Client: The target is an EthD domain-containing protein from Sphingomonadales, possibly just one domain of it: MKVMILLKRKAGMSHADFVDHYENSHVVLAHRYLGHLFVDYRRNYPLPVLEQVGEEPNPAVADSPFDAITEIWLEDHAAWLEMQRIIADPVIGKIFMDDEEHFLDRPSLRIFPCHEVHSQAERAS

The starting nanobody is: QVQLVESGGGLVQPGRSLRLSCAASGYLVFFFLRAWYRQAPGKQRELVASIDSIGYIDYADSVKGRFTISRDNGKNTVYLQMNSLKPEDTAVYYCNVADSEYWGQGTQVTVSS

In silico complex, binder last:
């Protein structure tokens, strides 16, 4: 089971400071409390946005609407429910909530449970 | 970080219907599993119905076909439509989030002649 999360930085924060907090604080908490559920865990920090392939990038839209695209793979639906139970714990939930207040624009947070469709790579290495 | 408010309980005659509501507010309530539990006098608390954010629904065997759980994500509210009520459905009904320590205050349902 795959989960996609879209994150935008807190107002008044640079992108670099957002990445620094995510990697050095939030990711540490995620591994500590949820890491046993993760099949894989990836943070994607978008490069400048390109509007069209084959045309010059538009600098006025180089800012992404979000600062990170996070990908989490969970073994099954049971792991998905257990992740929710852990986050819903009053003590653990407060730890995550307080950490997120340092770097997230929480109203723009979006969580997408996904049906992932995968194609095997066909080319030789 | 989560608040739950139940409503809709009452005294009804057998065979009648009630609709329970559970409004949620707080941290990440829009993606959590939502559930109704009940506890009758002298019995352990039991799961009645659950609904998650991706469409999985579960019912206790004793209520299947009579009760319907539904979810309004726009209001962060979960409903339990209880049809064909029986005296054995008499209990305090609680809502819960993600099988956590977050519980509502409970709402009494009494089915009696």
């Amino acid at each position: 089971m795959k989960v996609m999360i879209l994150l935008k930085r807190k107002a008044g924060m640079s992108h670099a400071d957002f990445v620094d907090h995510y990697e050095n604080s939030h990711v540490v908490l995620a591994h500590r409390y949820l890491g046993h559920l993760f099949v894989d865990y990836r943070r994607n920090y978008p490069l400048p946005v390109l509007e069209q392939v084959g045309e010059e990038p538009n600098p006025a839209v180089a800012d992404s609407p979000f600062d990170a695209i996070t990908e989490i793979w969970l073994e099954d639906h049971a792991a998905w429910l257990e992740m929710q139970r852990i986050i819903a714990d009053p003590v653990i939930g407060k730890i995550f909530m307080d950490d997120e207040e340092h770097f997230l624009d929480r109203p723009s947070l979006r969580i997408f449970p996904c049906h992932e469709v995968h194609s095997q790579a066909e080319r030789a290495s | 970080q989560v608040q739950l408010v139940e409503s809709g309980g009452g005294l009804v005659q057998p065979g009648r219907s009630l609709r329970l509501s559970c409004a949620a507010s707080g941290y990440l309530v829009f993606f959590f599993l939502r559930a109704w539990y009940r506890q009758a006098p002298g019995k352990q608390r039991e799961l009645v119905a659950s609904i998650d954010s991706i469409g999985y629904i579960d019912y206790a065997d004793s209520v299947k076909g009579r009760f319907t759980i539904s979810r309004d994500n726009g209001k962060n509210t979960v409903y339990l439509q209880m049809n064909s009520l029986k005296p054995e459905d008499t209990a305090v009904y609680y809502c819960n989030v993600a099988d956590s320590e977050y519980w509502g205050q409970g709402t009494q349902v009494t089915v009696s002649s």

How does it sit on the target?

Consultant: All structures here are computed, so every effect on binding is a prediction rather than a measurement. Numbering is sequential along each chain, not by an antibody scheme.

CDR1 supplies much of the interface. Its Tyr27 lies against target Met97, Glu100 and Arg106, hydrogen bonding to the glutamate. Binder Phe30 and Phe31 meet Ile111 on a target strand, while residues 31 to 33 cover the target helix from Trp80 to Ala88, with backbone hydrogen bonds to Gln84. CDR2 gathers around target His77, and CDR3 reaches target Gln84, Ala88 and Pro90. This design is our first baseline.

Client: What do the binder mutations Phe30Met, Asp52Leu and Ser53Tyr do?

Consultant: Predicted binding is far weaker, and no reliable pose emerges. Leucine cannot keep Asp52's hydrogen bond to target His77, and tyrosine may crowd target Trp80 and Gln84, which serine only grazes.

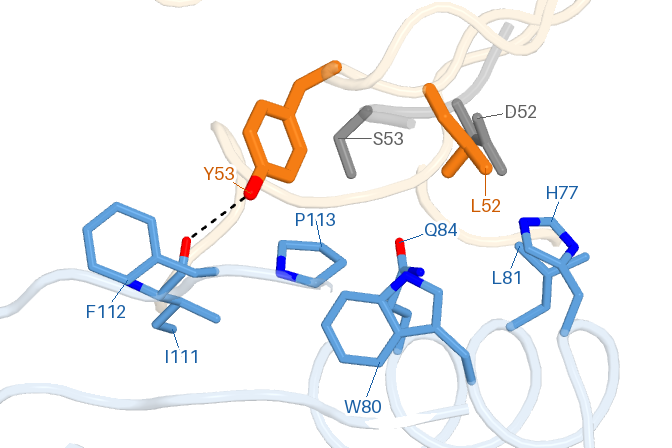
Asp52Leu and Ser53Tyr near target His77, Trp80 and Gln84, with old side chains gray, new ones orange and target residues blue. Here and below, any dashes link polar atoms that lie close in one sampled model; the text follows the consensus of the predictions, so the two can differ.

Client: And Phe30Trp, Ile54Pro and Ser100Glu?

Consultant: They are predicted to destabilize the complex. Tryptophan extends from target Ile111 to Leu109 and Arg110, and glutamate keeps target Ala88. Proline gains target Trp80 but gives up Met1 and His77, a loss that may outweigh the additions.

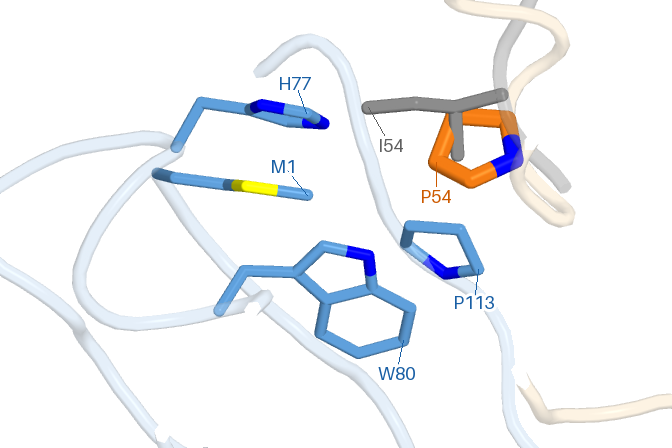
Ile54Pro with target Met1, His77, Trp80 and Pro113.

Client: What about Phe31Gln with Ser100Val?

Consultant: Modelled binding weakens greatly, leaving the binder's placement uncertain. Phe31 normally lies against target Trp80, Gln84 and Ile111, and a polar amide probably suits that largely hydrophobic patch poorly. The valine could also contribute.

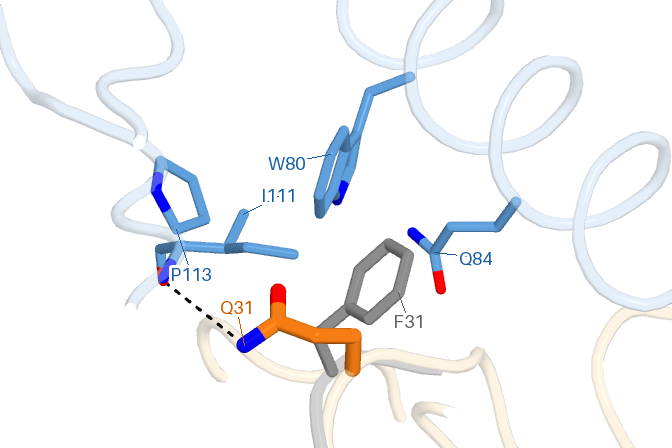
Phe31Gln with target Trp80, Gln84 and Ile111.

Client: How do Leu28Met and Tyr56His fare?

Consultant: Predicted binding is stronger, and both join the baseline. Histidine keeps tyrosine's contact with target His77 and adds a hydrogen bond to it, a plausible source of the gain. Methionine, like leucine, only skims target Ile87, Leu109 and Ile111, though neither mutation is tested alone.

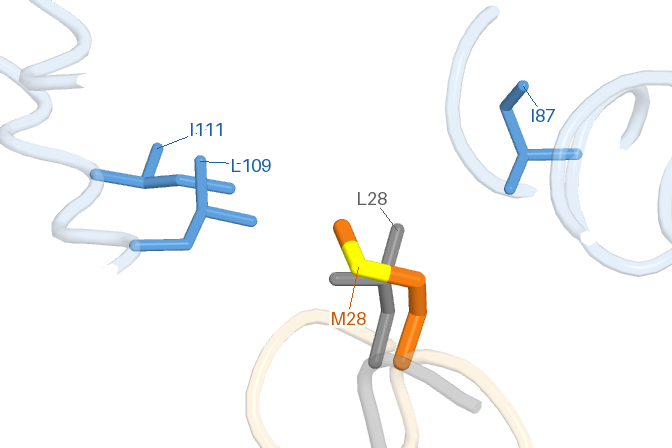
Leu28Met beside target Ile87, Leu109 and Ile111.

Client: What happens with Ser100Tyr and Tyr102Phe?

Consultant: The pair is predicted to destabilize the complex. The new tyrosine spreads from target Ala88 to Asp89 and Pro90, but binder residue 102 lets go of Pro90, and binder His56 loses its hydrogen bond. Those losses may explain the result.

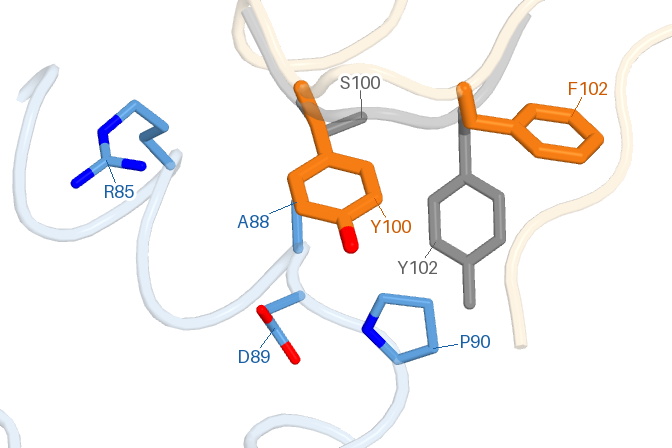
Ser100Tyr and Tyr102Phe with target Ala88, Asp89 and Pro90.

Client: And Tyr27Ser, Ser53Asp and Ala98Gly?

Consultant: Expected binding is much weaker, without a dependable pose. In this baseline, Tyr27 spans target Ile87, Gly93, Phe96, Met97, Glu100 and Arg106. Serine is probably too small to cover that surface, and glycine removes the methyl group beside target Gln84.

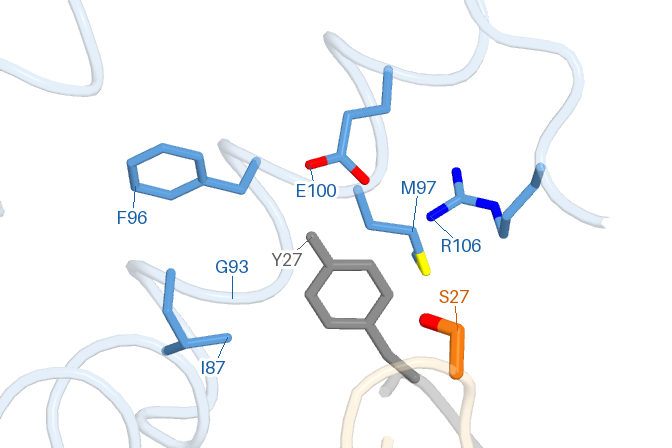
Tyr27Ser, overlaid on the baseline pose, with target Phe96, Met97 and Glu100.

Client: What of Tyr27Glu, Phe31Trp and Ser100Ala?

Consultant: A large destabilization is predicted, and the pose is unresolved. Glutamate would put a negative charge near target Glu100, the tyrosine's hydrogen bond partner. Tryptophan may also be too bulky for Phe31's place among target Trp80, Met83, Gln84 and Ile111.

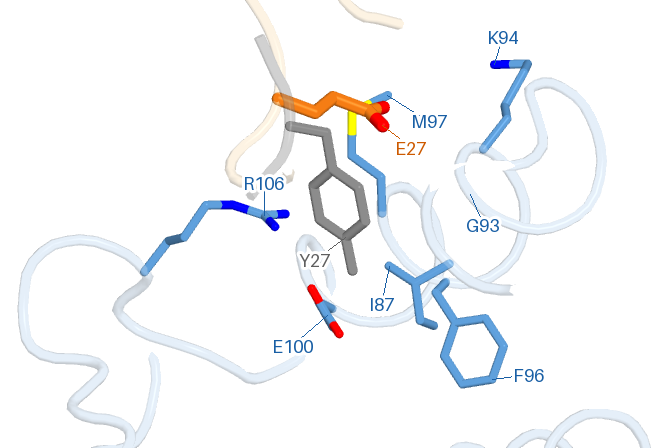
Tyr27Glu, overlaid on the baseline pose, with target Met97, Glu100 and Arg106.

Client: Suppose the mutations are Tyr27Pro, Phe32Tyr and Leu33Pro?

Consultant: Predicted binding falls sharply, with no trustworthy arrangement. Position 27 loses its aromatic ring, and two prolines may distort CDR1. Proline also lacks a backbone NH, which could disrupt residue 33's hydrogen bond to target Gln84.

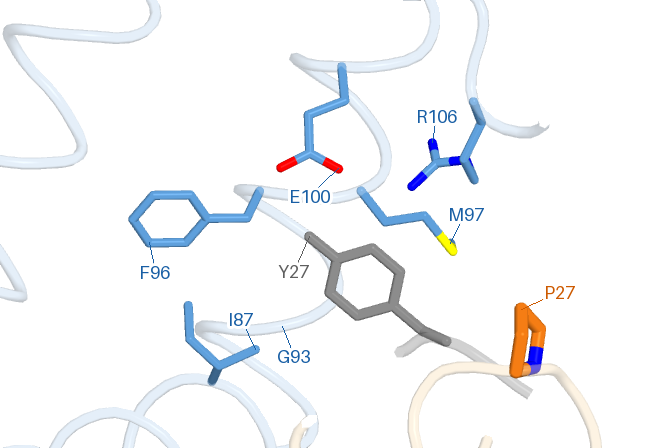
Tyr27Pro, overlaid on the baseline pose, with target Phe96, Met97 and Glu100.

Client: How about Asp52Gln and Ile54Met?

Consultant: They are predicted to destabilize the complex severely, and the new contacts are uncertain. Asp52 hydrogen bonds to target His77, and Ile54 touches target Pro113. Longer, more flexible replacements may hold these contacts poorly.

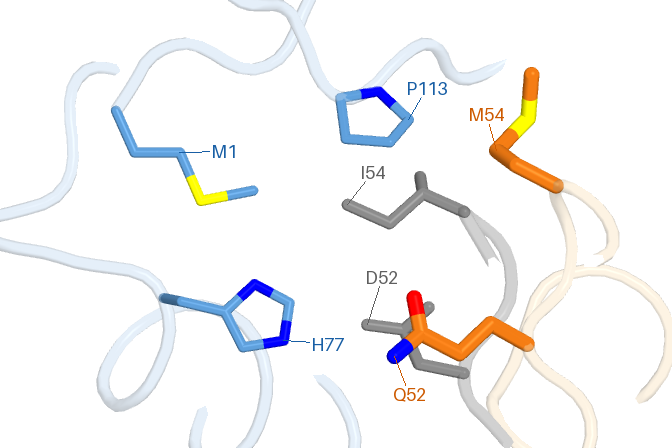
Ile54Met and Asp52Gln with target Met1, His77 and Pro113.

Client: And Phe32Arg, Ala98Gly and Tyr102Thr?

Consultant: Computed binding is far weaker, with no settled pose. Arginine brings charge to where Phe32 covers target Gln84, Ile87 and Ala88, a mostly nonpolar spot. The two smaller residues may also sacrifice contact with target Gln84 and Pro90.

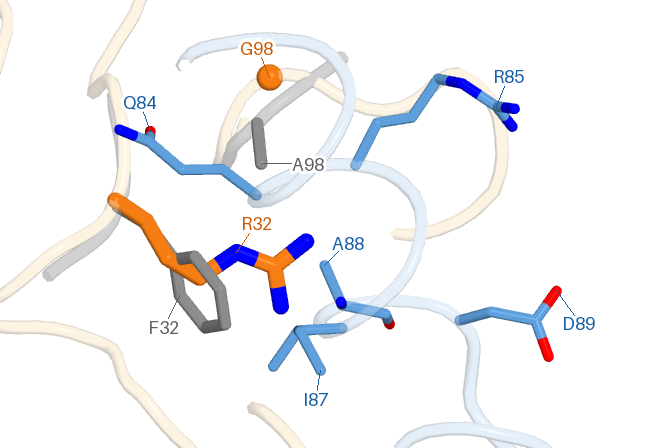
Phe32Arg and Ala98Gly, overlaid on the baseline pose, with target Gln84, Ile87 and Ala88.

Client: What do Phe32Met, Ile54Leu and His56Trp give?

Consultant: This variant is predicted to stabilize the complex and becomes the baseline. Methionine keeps phenylalanine's partners, while leucine adds target Met1 and Trp80 to Pro113. Tryptophan rests against target His77 without the hydrogen bond. Elsewhere, binder Met28 settles onto target Ile87 and Leu109, and binder Phe31 loses target Met83. A better hydrophobic fit seems likely, but no single mutation can take the credit.

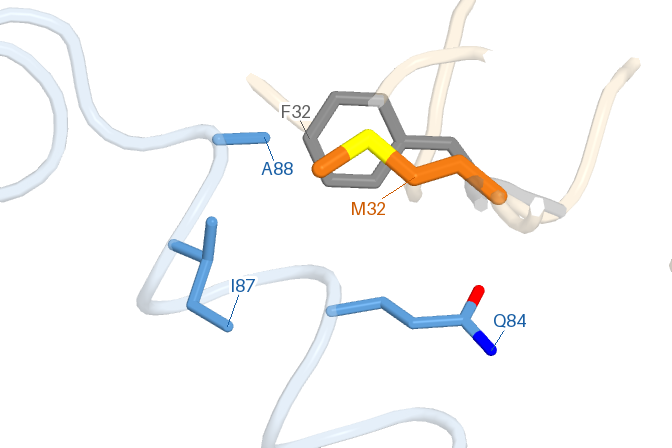
Phe32Met with target Gln84, Ile87 and Ala88.

Client: What about Tyr27His with Met28Leu?

Consultant: Predicted binding is much weaker. Histidine keeps target Phe96, Met97 and the hydrogen bond to Glu100, but loses Ile87 and Gly93. Leucine only brushes target Ile87 and Leu109, where methionine sits snugly. Loosening both neighbors around Ile87 may be the cost.

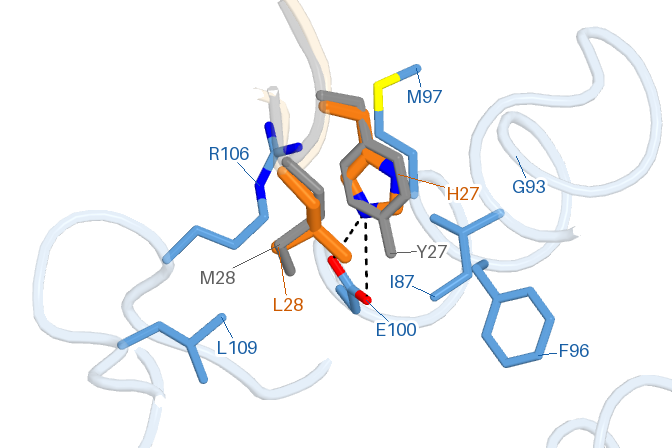
Tyr27His and Met28Leu with target Ile87, Phe96, Glu100 and Leu109.

Client: And Phe31Tyr, Ala98Ile and Tyr102Val?

Consultant: The complex is predicted to be far less stable. Tyrosine hydrogen bonds to the backbone of target Ile111 but leaves Trp80. Isoleucine adds target Leu81 and Arg85, while valine loses Pro90. Binder Phe30 and Ser100 also lose their partners, suggesting that the interface shifts.

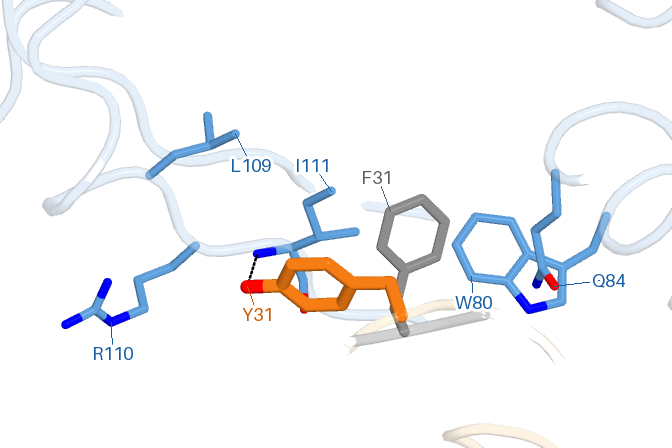
Phe31Tyr with target Trp80, Gln84 and Ile111.

Client: How do Tyr27Asp, Leu54Tyr and Ser100Ala compare?

Consultant: Modelled binding drops steeply, and no convincing pose appears. Aspartate may be repelled by target Glu100 while leaving Phe96 and Met97 uncovered. Tyrosine could overfill leucine's space among target Met1, Trp80 and Pro113.

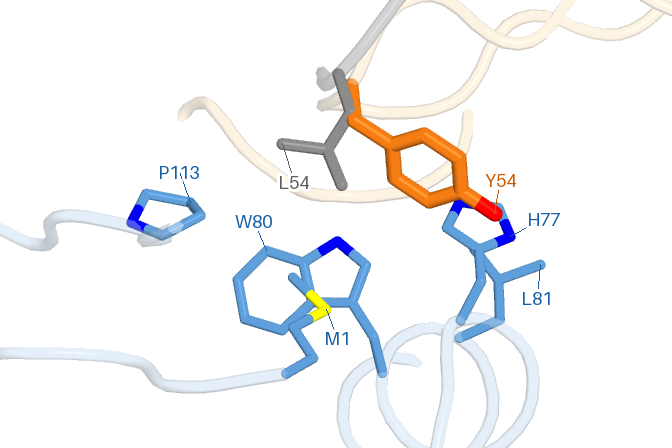
Leu54Tyr, overlaid on the baseline pose, with target Met1, Trp80 and Pro113.

Client: What about Tyr27His with Leu33Glu?

Consultant: Predicted binding is stronger, so both enter the baseline. Histidine again gives up target Ile87 and Gly93 but keeps the hydrogen bond to Glu100. Glutamate preserves leucine's contact with target Leu81 and its backbone bond to Gln84, and binder Gln1 gains target Met97.

These contacts don't fully explain the gain. Glutamate might benefit from target Arg85 nearby, though no salt bridge is seen. The contrast with the earlier histidine variant suggests that keeping Met28, adding Glu33, or both make the difference.

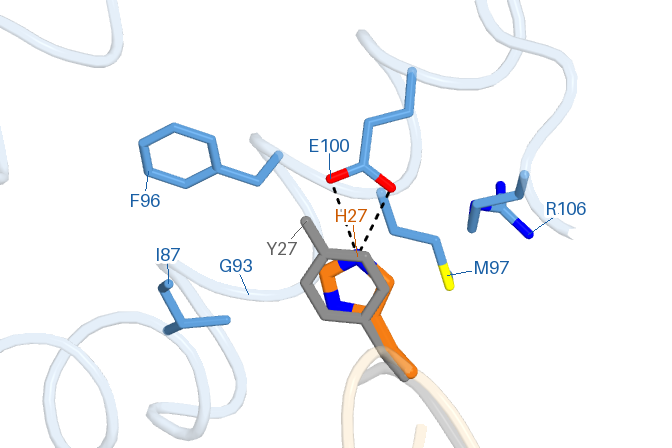
Tyr27His with target Phe96, Met97 and Glu100.

Client: And Phe30Leu with Ser53Gly?

Consultant: They are predicted to destabilize the complex greatly. Leucine loses target Ile111, and glycine loses serine's faint touch on target Trp80. Binder Met28 picks up Ile111, but binder His27 slips from target Phe96 and Glu100. The phenylalanine ring may help position the loop, although glycine's flexibility could matter too.

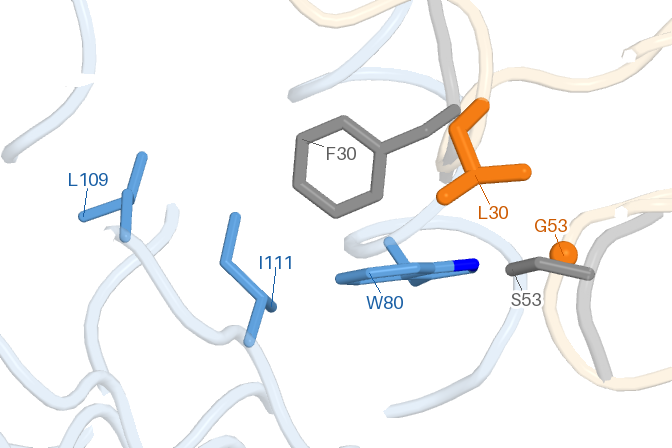
Phe30Leu and Ser53Gly with target Trp80, Leu109 and Ile111.

Client: What happens with Phe31Tyr and Asp99Arg?

Consultant: Far weaker binding is predicted. Tyrosine again trades target Trp80 for a bond to the Ile111 backbone, and binder Phe30 and Ser100 again disengage, so the added hydroxyl is a likely culprit. Binder Met28 gains target Ile111, while His27 loosens from target Glu100. Arginine also gives up most of Asp99's contact with target Arg85, perhaps through charge repulsion.

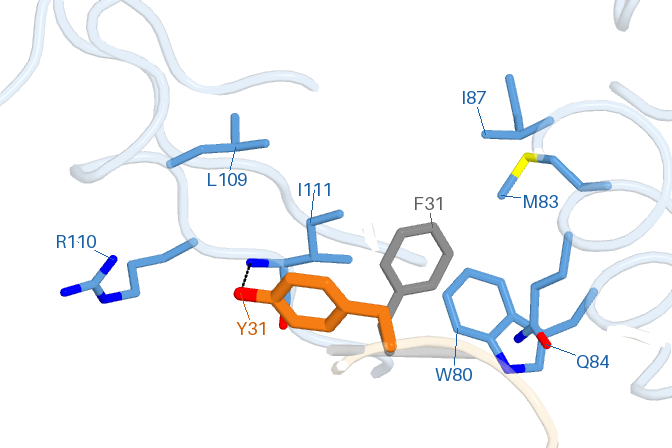
Phe31Tyr with target Trp80, Met83, Gln84 and Ile111.

Client: Which design is best overall?

Consultant: The one carrying Tyr27His, Leu28Met, Phe32Met, Leu33Glu, Ile54Leu and Tyr56Trp, whose predicted binding is far stronger than the starting design's. Its sequence is: QVQLVESGGGLVQPGRSLRLSCAASGHMVFFMERAWYRQAPGKQRELVASIDSLGWIDYADSVKGRFTISRDNGKNTVYLQMNSLKPEDTAVYYCNVADSEYWGQGTQVTVSS

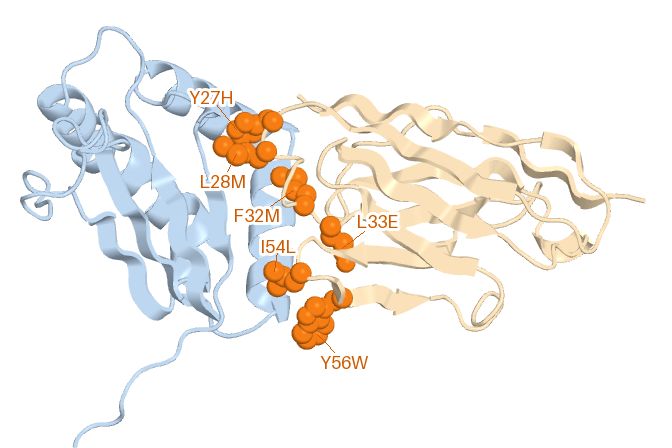
The final complex, with the target pale blue, the binder pale orange and side chains that differ from the start as orange spheres.

Client: So what does this target want from a binder?

Consultant: The predictions favor a hydrophobic CDR1 core: Phe30 and Phe31 on target Ile111, with Phe31 also on Trp80, and methionines at 28 and 32 around target Ile87. The backbones of binder residues 31 and 33 hydrogen bond to target Gln84, and 33 accepts glutamate. Position 27 suits a ring that covers target Phe96 and Met97 and hydrogen bonds to Glu100.

In CDR2, they favor Asp52 and an aromatic residue 56 at target His77, a small serine at 53, and leucine at 54 by target Trp80 and Pro113. In CDR3, they favor keeping Ala98, Asp99, Ser100 and Tyr102 along target Gln84, Arg85, Ala88 and Pro90.

They disfavor small or acidic residues at 27, polar or larger ones at 31, prolines in these loops, and new contacts bought by losing established packing. Because the mutations come in groups, each preference remains an inference.